Minibinder variants against an EfeO-type cupredoxin-like protein

The most distinctive residue of this site is a histidine in an exposed loop of the target, followed directly by a proline, a glycine and a methionine. It offers an aromatic ring that can also hydrogen bond, and it sits among loops that are partly greasy and partly acidic. The target is the EfeO-type cupredoxin-like domain-containing protein from Betaproteobacteria, and the binder is a minibinder of 82 residues. Every structure and every change in binding described here is computed by a model that judges predicted interfaces; nothing has been measured.

Target sequence: MAEPRIPARRTPARAWLLASLLALVWTLLPRSALAHDDGHATATTHVVTLEGMQFVPATLEAKPGERIEWVNKDLVPHTVTSTFGAFDSHSIAPGASWTYTADKPGSYPYTCQFHPGMLGTVVVR

Starting binder sequence: MLKVKVLKIKKVEGYYIGDNDIVYPVQLEVDGEKYYMFAYKKIDGDKIDYAEVWQEEDDPSEEYLERIAKKALKKVKKIINQ

Predicted structure:
């Protein structure tokens, strides 16, 4: 099922800043420490390209905590939609990308909702 | 009446569901709105076998999409036969 698009205007850095504001109530601490030492920035990011009705690579292995960036190099929009509901990028416009953090071990088949037969799989181990 | 422009088109060779087809992804403008199209042609043929048109956000009627596809296909055939 296609879901309404939800704007992804919040970055992880802003969520971290909110937590830091609570810590600031009591002391004068450096305010930038949480924003600059995000451990996620050291994790591997895998790239999957979307072009010509294909996900390249079609099967991607990632370890828990690694990120996957789908880059749409096609002239048409695509989606990255898990068959079993684990993730859904919604529309990825031409030239845009979408990033997902692979946290749970498992095998996650996915497709583009706009195109029959455009298939991929993420294996997290 | 229905104004269809081809904004961008690309030729991609390769499989589509196991066939050795040529795919033409197309960006369209239809009466000021953006639409998208795939046109499929067999690698050894000179005809488009299949075309599909869609829009990203709205859900246009099937009849309206077919009108767009018919007009867009005429323009696409002209471009790829040059």
């Amino acid at each position: 099922m296609a879901e309404p698009r939800i704007p992804a205007r919040r970055t992880p850095a802003r969520a971290w800043l909110l937590a830091s504001l609570l810590a600031l109530v009591w002391t004068l601490l450096p305010r930038s420490a949480l924003a600059h030492d995000d451990g996620h920035a050291t994790a591997t990011t895998h790239v999957v390209t979307l072009e010509g009705m294909q996900f390249v690579p079609a099967t991607l292995e990632a370890k828990p905590g690694e990120r996957i960036e789908w880059v749409n190099k096609d002239l048409v929009p695509h989606t990255v939609t898990s068959t079993f509901g684990a993730f859904d990028s919604h529309s990825i416009a031409p030239g845009a990308s979408w990033t997902y953090t692979a946290d749970k071990p498992g095998s996650y088949p996915y497709t583009c909702q706009f195109h029959p037969g455009m298939l991929g799989t993420v294996v997290v181990r | 009446m229905l104004k269809v422009k081809v904004l961008k088109i690309k030729k991609v060779e390769g499989y589509y569901i196991g066939d050795n087809d040529i795919v033409y992804p197309v960006q369209l403008e239809v009466d000021g709105e953006k639409y998208y199209m795939f046109a499929y042609k067999k690698i050894d043929g000179d005809k488009i076998d299949y075309a599909e048109v869609w829009q990203e956000e709205d859900d246009p009627s099937e009849e309206y999409l077919e009108r767009i596809a018919k007009k867009a296909l005429k323009k696409v055939k002209k471009i790829i036969n040059q």

The histidine is H115 of the target. In the starting design, F38 and W54 of the binder both pack against it. Around them, Y36 covers the target's V76 and P77, Y16 meets M53, and V12 rests on G52. On the polar side, K10 forms a salt bridge with the target's E51, Q27 hydrogen bonds to the backbone of L75, and E56 hydrogen bonds to S91. K8 and K10 also lie against L75. Each variant below is compared with the running best, which at the outset is this starting design.

The first variant is W54M. W54 sits on strand 5 of the binder and packs against the target's V76, F114 and H115. In silico, W54M should lower affinity for the target, so the starting design remains the running best. The model finds no placement it can trust, so the contacts of M54 can't be read. Methionine is smaller than tryptophan and has no aromatic ring, which may leave this patch less well covered in this setting.

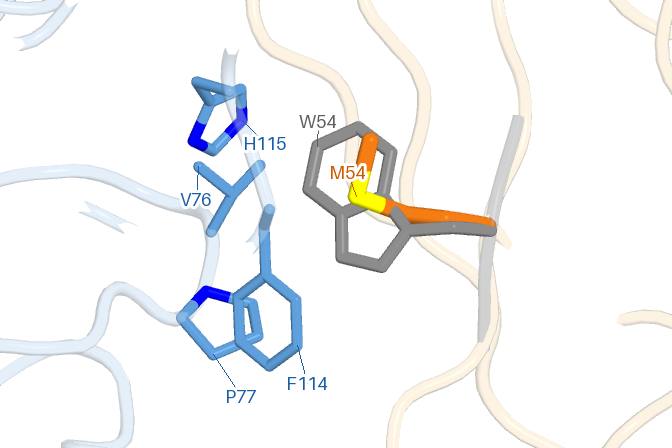
Close-up of W54M on the earlier design's pose, with the old side chain in gray, the new one in orange and the target's V76, P77, F114 and H115 in blue. Here and below, any dashes link polar atoms that lie close in one sampled model; some don't hold up in repeat predictions, and the text doesn't count them.

Next comes E56A. E56 lies in a loop after strand 5, where it packs against the target's P77 and S91 and hydrogen bonds to S91. The predicted effect of E56A on target engagement is a reduction relative to the running best, which stays as it was. Again the model gives no dependable pose. Alanine's short, nonpolar side chain can't make the hydrogen bond to S91 and has little surface to offer P77, a likely part of the loss.

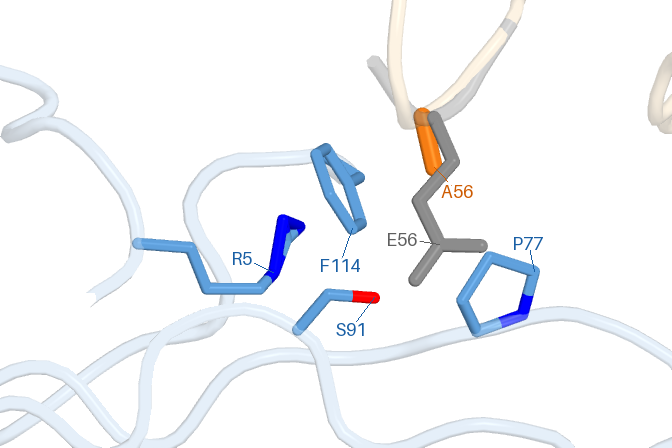
Close-up of E56A on the earlier design's pose, with the target's R5, P77, S91 and F114.

E56K changes the same loop residue, with the same contacts to P77 and S91 at stake. E56K is expected to weaken binding, and the starting design is kept. The predicted complex is too uncertain to show what K56 touches. Lysine is long enough to reach the target, so the switch from negative to positive charge is the likelier problem.

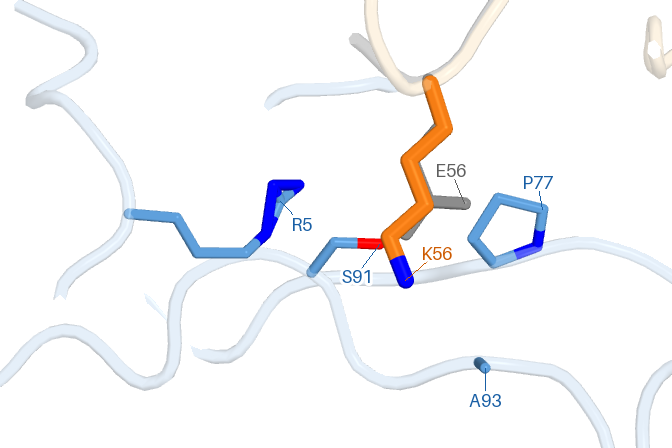
Close-up of E56K on the earlier design's pose, with the target's R5, P77, S91 and A93.

K10D moves to strand 1. K10 pairs its positive charge with the target's E51 and packs along L75. In silico, K10D should lower affinity for the target, and the running best doesn't change. No reliable arrangement emerges for D10. The mutation puts a negative charge near an acidic target residue, so repulsion probably replaces the salt bridge.

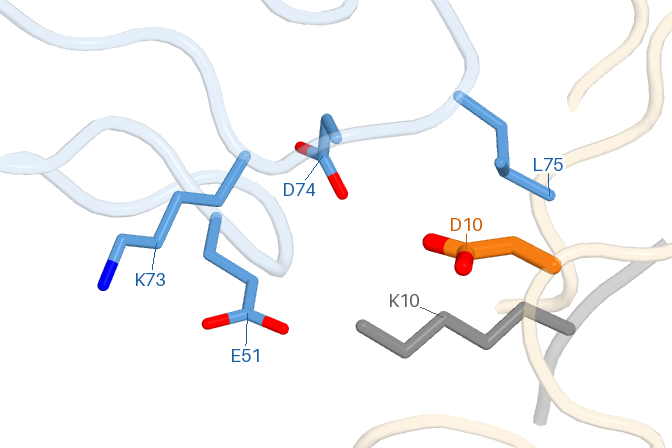
Close-up of K10D on the earlier design's pose, with the target's E51, K73, D74 and L75.

I17N is on strand 2, at a position with no steady contact to the target. The predicted effect of I17N on target engagement is reduced binding relative to the running best, so the mutation is dropped. The model can't place this variant with confidence, and the contacts don't explain the result. Swapping a greasy side chain for a polar one may instead disturb the binder itself.

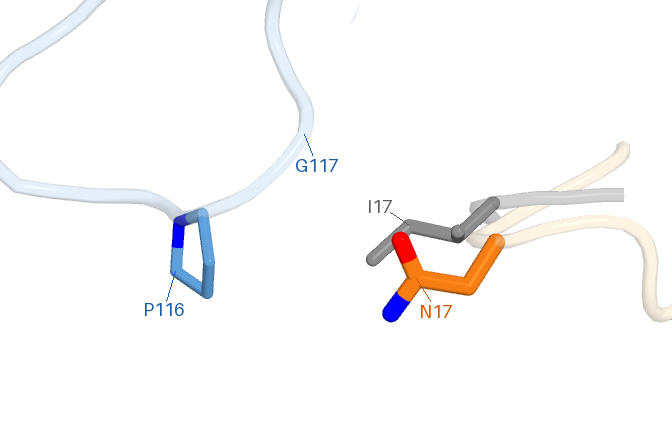
Close-up of I17N on the earlier design's pose, with the target's P116 and G117.

V26F is on strand 3, where V26 only grazes the target's V76. V26F is expected to weaken binding, and the running best stands. No new contact can be assigned, because the pose is not trustworthy. With so little interface here to begin with, the contacts offer no explanation; the much larger phenylalanine may simply fit poorly.

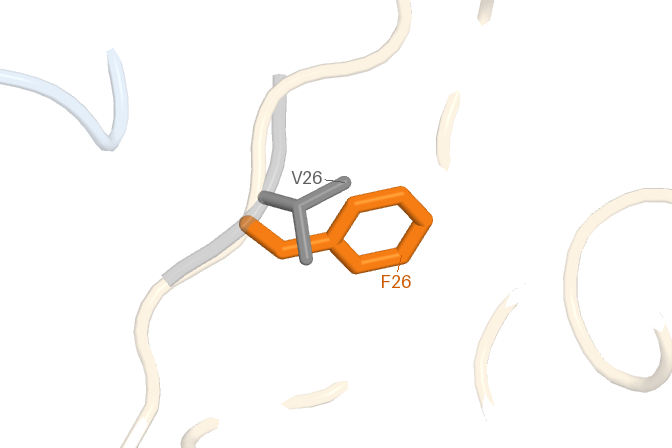
Close-up of V26F, where no target residue is near enough to be drawn.

Q27S is one residue further along strand 3. Q27 packs against the target's L75 and hydrogen bonds to its backbone. In silico, Q27S should lower affinity for the target, and the starting design is retained. The model's placement is too doubtful to read. Serine is also polar but much shorter, so it may fail to reach the L75 backbone.

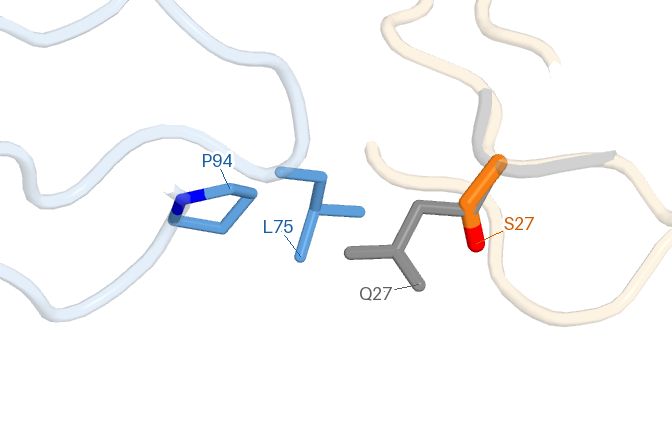
Close-up of Q27S on the earlier design's pose, with the target's L75 and P94.

Y36E is on strand 4. Y36 spreads its ring over the target's V76 and P77. The predicted effect of Y36E on target engagement is a drop relative to the running best, which is left in place. There is no confident pose from which to list contacts for E36. A negative charge has little to gain from two nonpolar residues, which probably accounts for the loss.

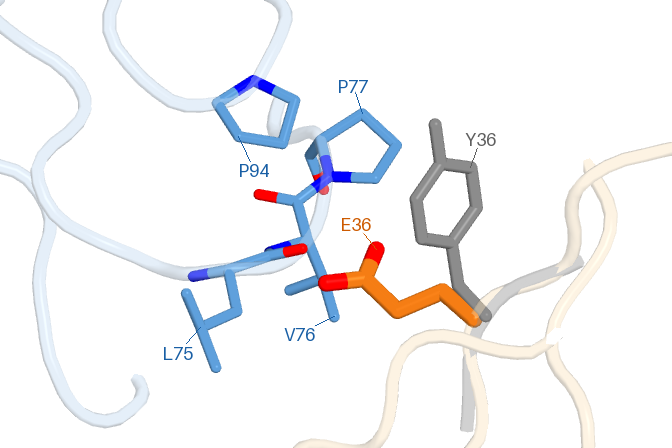
Close-up of Y36E on the earlier design's pose, with the target's L75, V76, P77 and P94.

P25Q returns to strand 3. P25 makes only slight contact with the target's D74, L75 and V76. P25Q is expected to improve binding, and it becomes the running best. In the new model Q25 hydrogen bonds to D74 and to the backbone of L75, and packs against D74 and V76. The pose shifts as well: K10 gains a salt bridge with D74, while W54 no longer packs on H115. Glutamine's polar side chain can hydrogen bond where proline's cannot, which likely contributes.

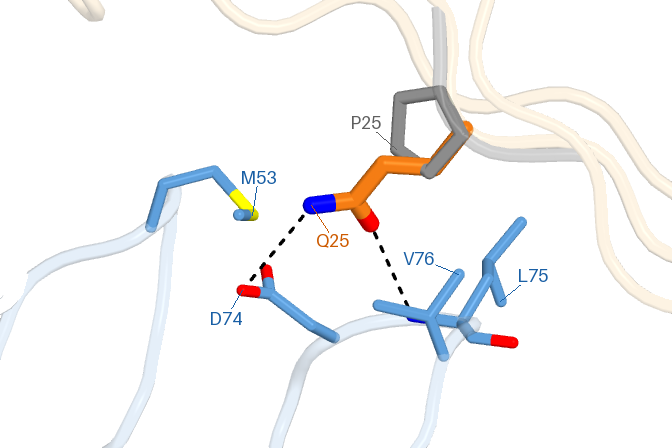
Close-up of P25Q with the old binder laid onto the new pose, and the target's M53, D74, L75 and V76.

F38V is made on the design carrying Q25. F38, on strand 4, packs against the target's M53, V76 and H115. In silico, F38V should raise affinity for the target, and V38 is carried forward in the new running best. V38 keeps M53 and V76 but gives up H115. The pose shifts, and W54 now packs on P77 and F114, while the backbone of Y15 hydrogen bonds to Q54 of the target. K10 loses its salt bridges with E51 and D74 and hydrogen bonds to the backbone of K73 instead. The smaller side chain may give its neighbors room to settle closer.

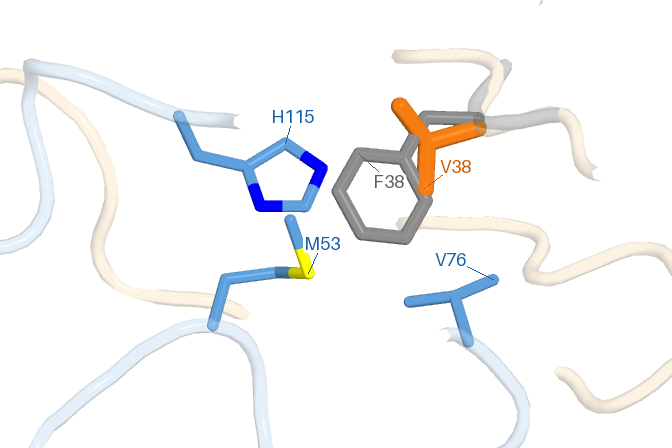
Close-up of F38V with the old binder laid onto the new pose, and the target's M53, V76 and H115.

K10I is tested on that background. K10 now hydrogen bonds to the backbone of the target's K73 and still packs on L75. The predicted effect of K10I on target engagement is a large reduction relative to the running best, so K10 stays. I10 keeps the packing on L75, and the binder's Y50 picks up the target's R5, but the hydrogen bond to K73 is gone, as is the one from the Y15 backbone to Q54. Greasy contact alone seems not to make up for the lost polar, charged group.

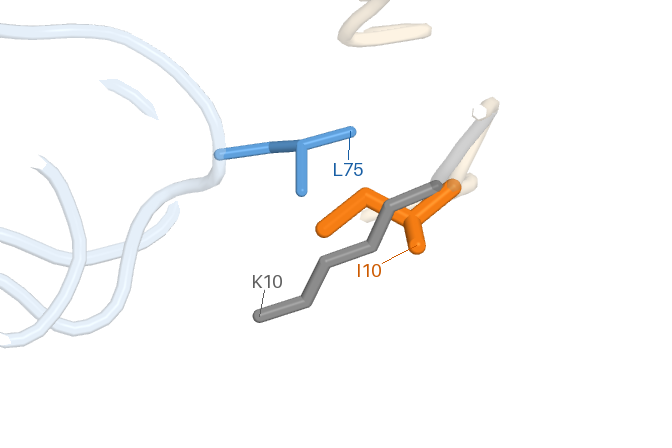
Close-up of K10I with the old binder laid onto the new pose, and the target's L75.

V38I adds a little bulk on strand 4, where V38 packs against the target's M53 and V76. V38I is expected to weaken binding, and V38 is kept. I38 holds M53 but lets go of V76. Elsewhere, K10 regains a salt bridge with D74 and Y15 packs on M53, while W54 loses F114 and the Y15 backbone loses its hydrogen bond to Q54. The extra size of isoleucine may be what costs the contact with V76.

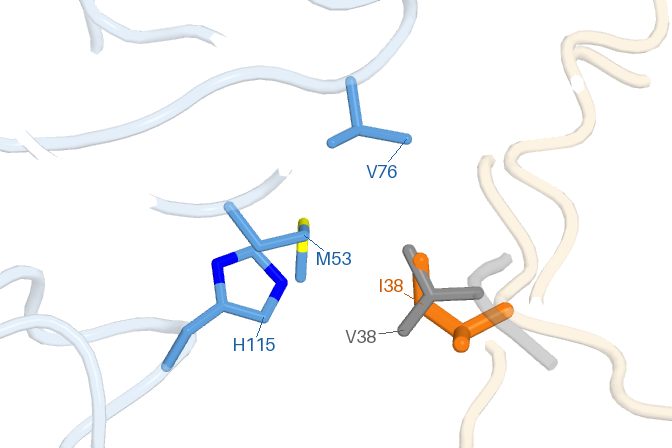
Close-up of V38I, with the target's M53, V76 and H115.

Y36I revisits the tyrosine that packs on the target's V76 and P77. In silico, Y36I should lower affinity for the target by a wide margin, and Y36 remains. I36 still touches both residues, and K10 gains a salt bridge with E51. However, V38 and W54 each lose V76, and the Y15 backbone loses Q54. A nonpolar side chain is evidently not enough here; the missing aromatic surface is a plausible cause.

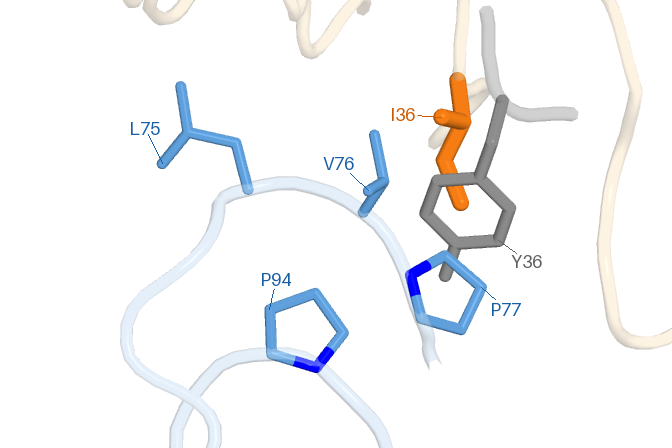
Close-up of Y36I, with the target's L75, V76, P77 and P94.

E56I goes back to the loop, where E56 packs on the target's P77 and S91 and hydrogen bonds to S91. The predicted effect of E56I on target engagement is comparable to the running best, which is kept unchanged. I56 packs on P77 and A93 in place of S91. The pose moves: Y15 gains M53 and a hydrogen bond to the backbone of G117, and K10 trades the K73 backbone for a salt bridge with D74. The lost hydrogen bond may be offset by greasy contact.

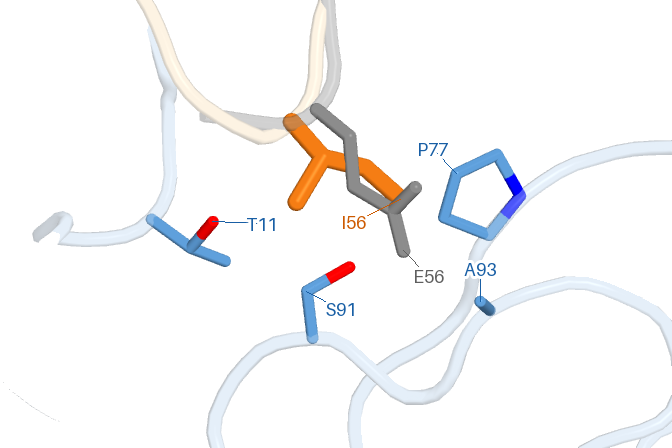
Close-up of E56I with the old binder laid onto the new pose, and the target's T11, P77, S91 and A93.

W54M appears again, this time beside Q25 and V38. W54 here packs on the target's V76, P77, F114 and H115. W54M is expected to improve binding, and M54 enters the running best. M54 keeps only P77 and F114. Around it, Y15 and I22 of the binder both pack on M53, and K10 forms a salt bridge with D74, while the hydrogen bonds to the K73 backbone and from the Y15 backbone to Q54 disappear. Fewer direct contacts don't explain a gain; the smaller side chain may allow a better overall fit in this background.

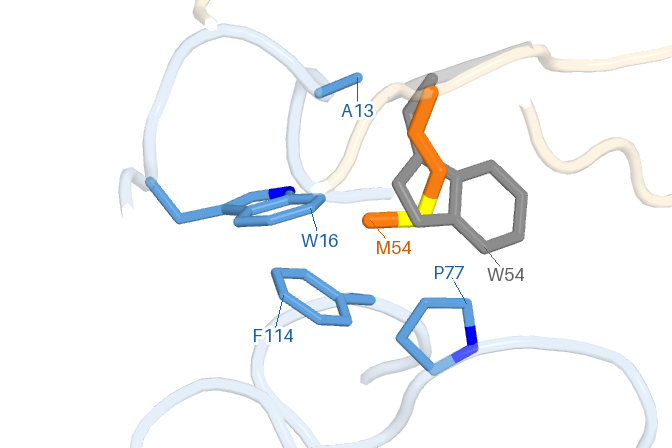
Close-up of W54M with the old binder laid onto the new pose, and the target's A13, W16, P77 and F114.

V12L is on the loop after strand 1, where V12 packs on the target's G52. In silico, V12L should lower affinity for the target, so V12 stays. L12 reaches both G52 and M53, yet I22 loses its contact with M53. The larger leucine may be crowding I22 out, so one contact replaces another without benefit.

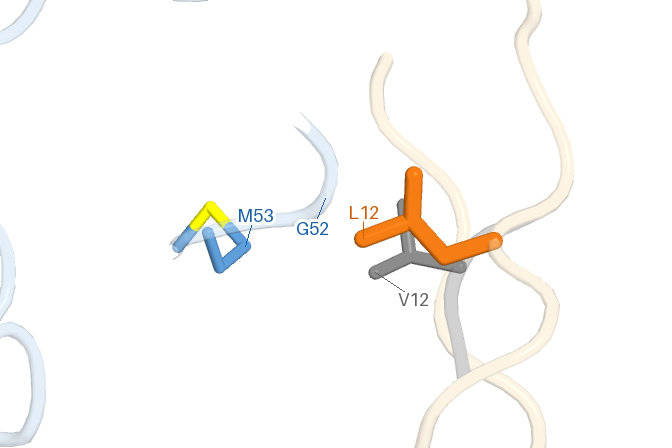
Close-up of V12L, with the target's G52 and M53.

The overall best is therefore the starting design with P25Q + F38V + W54M, predicted to bind far better than the start.

Final binder sequence: MLKVKVLKIKKVEGYYIGDNDIVYQVQLEVDGEKYYMVAYKKIDGDKIDYAEVMQEEDDPSEEYLERIAKKALKKVKKIINQ

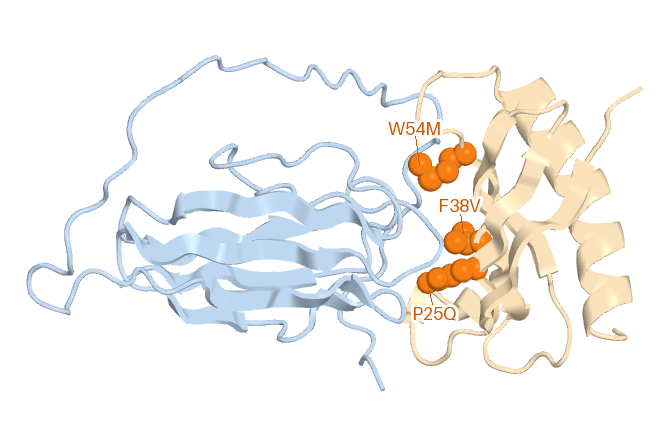
The whole final complex, with the target in pale blue, the binder in pale orange and the side chains that differ from the start as orange spheres.

The model is confident in this interface. Y15 packs on the target's M53, H115, G117 and M118 and hydrogen bonds to the backbone of the last three, so the distinctive histidine is now met by a tyrosine that was never mutated. At the edge, Y50 and E52 engage R10, and E62 forms a salt bridge with R14.

What the predictions favor is a binder that matches each part of the site in kind. Position 10 wants a lysine facing the acidic E51 and D74; both a negative and a greasy replacement lose. Position 25 wants a glutamine for D74 and the L75 backbone, and position 27 favors glutamine over the shorter serine. Position 36 wants a tyrosine over V76 and P77, since neither a charge nor an isoleucine serves. Position 38 does best with a small valine, ahead of phenylalanine and isoleucine, and position 12 also prefers valine to the larger leucine.

Two positions call for more caution. At 54, tryptophan is favored in the starting design but methionine once Q25 and V38 are present, and the variants don't show which of those two matters. At 56, alanine and lysine lose in the starting design, while isoleucine matches glutamate in a later one, so the hydrogen bond to S91 looks useful but not essential. In general, avoid negative charge near E51 and D74, avoid charge over V76 and P77, and don't assume that a bigger side chain or an extra contact means a better predicted binder.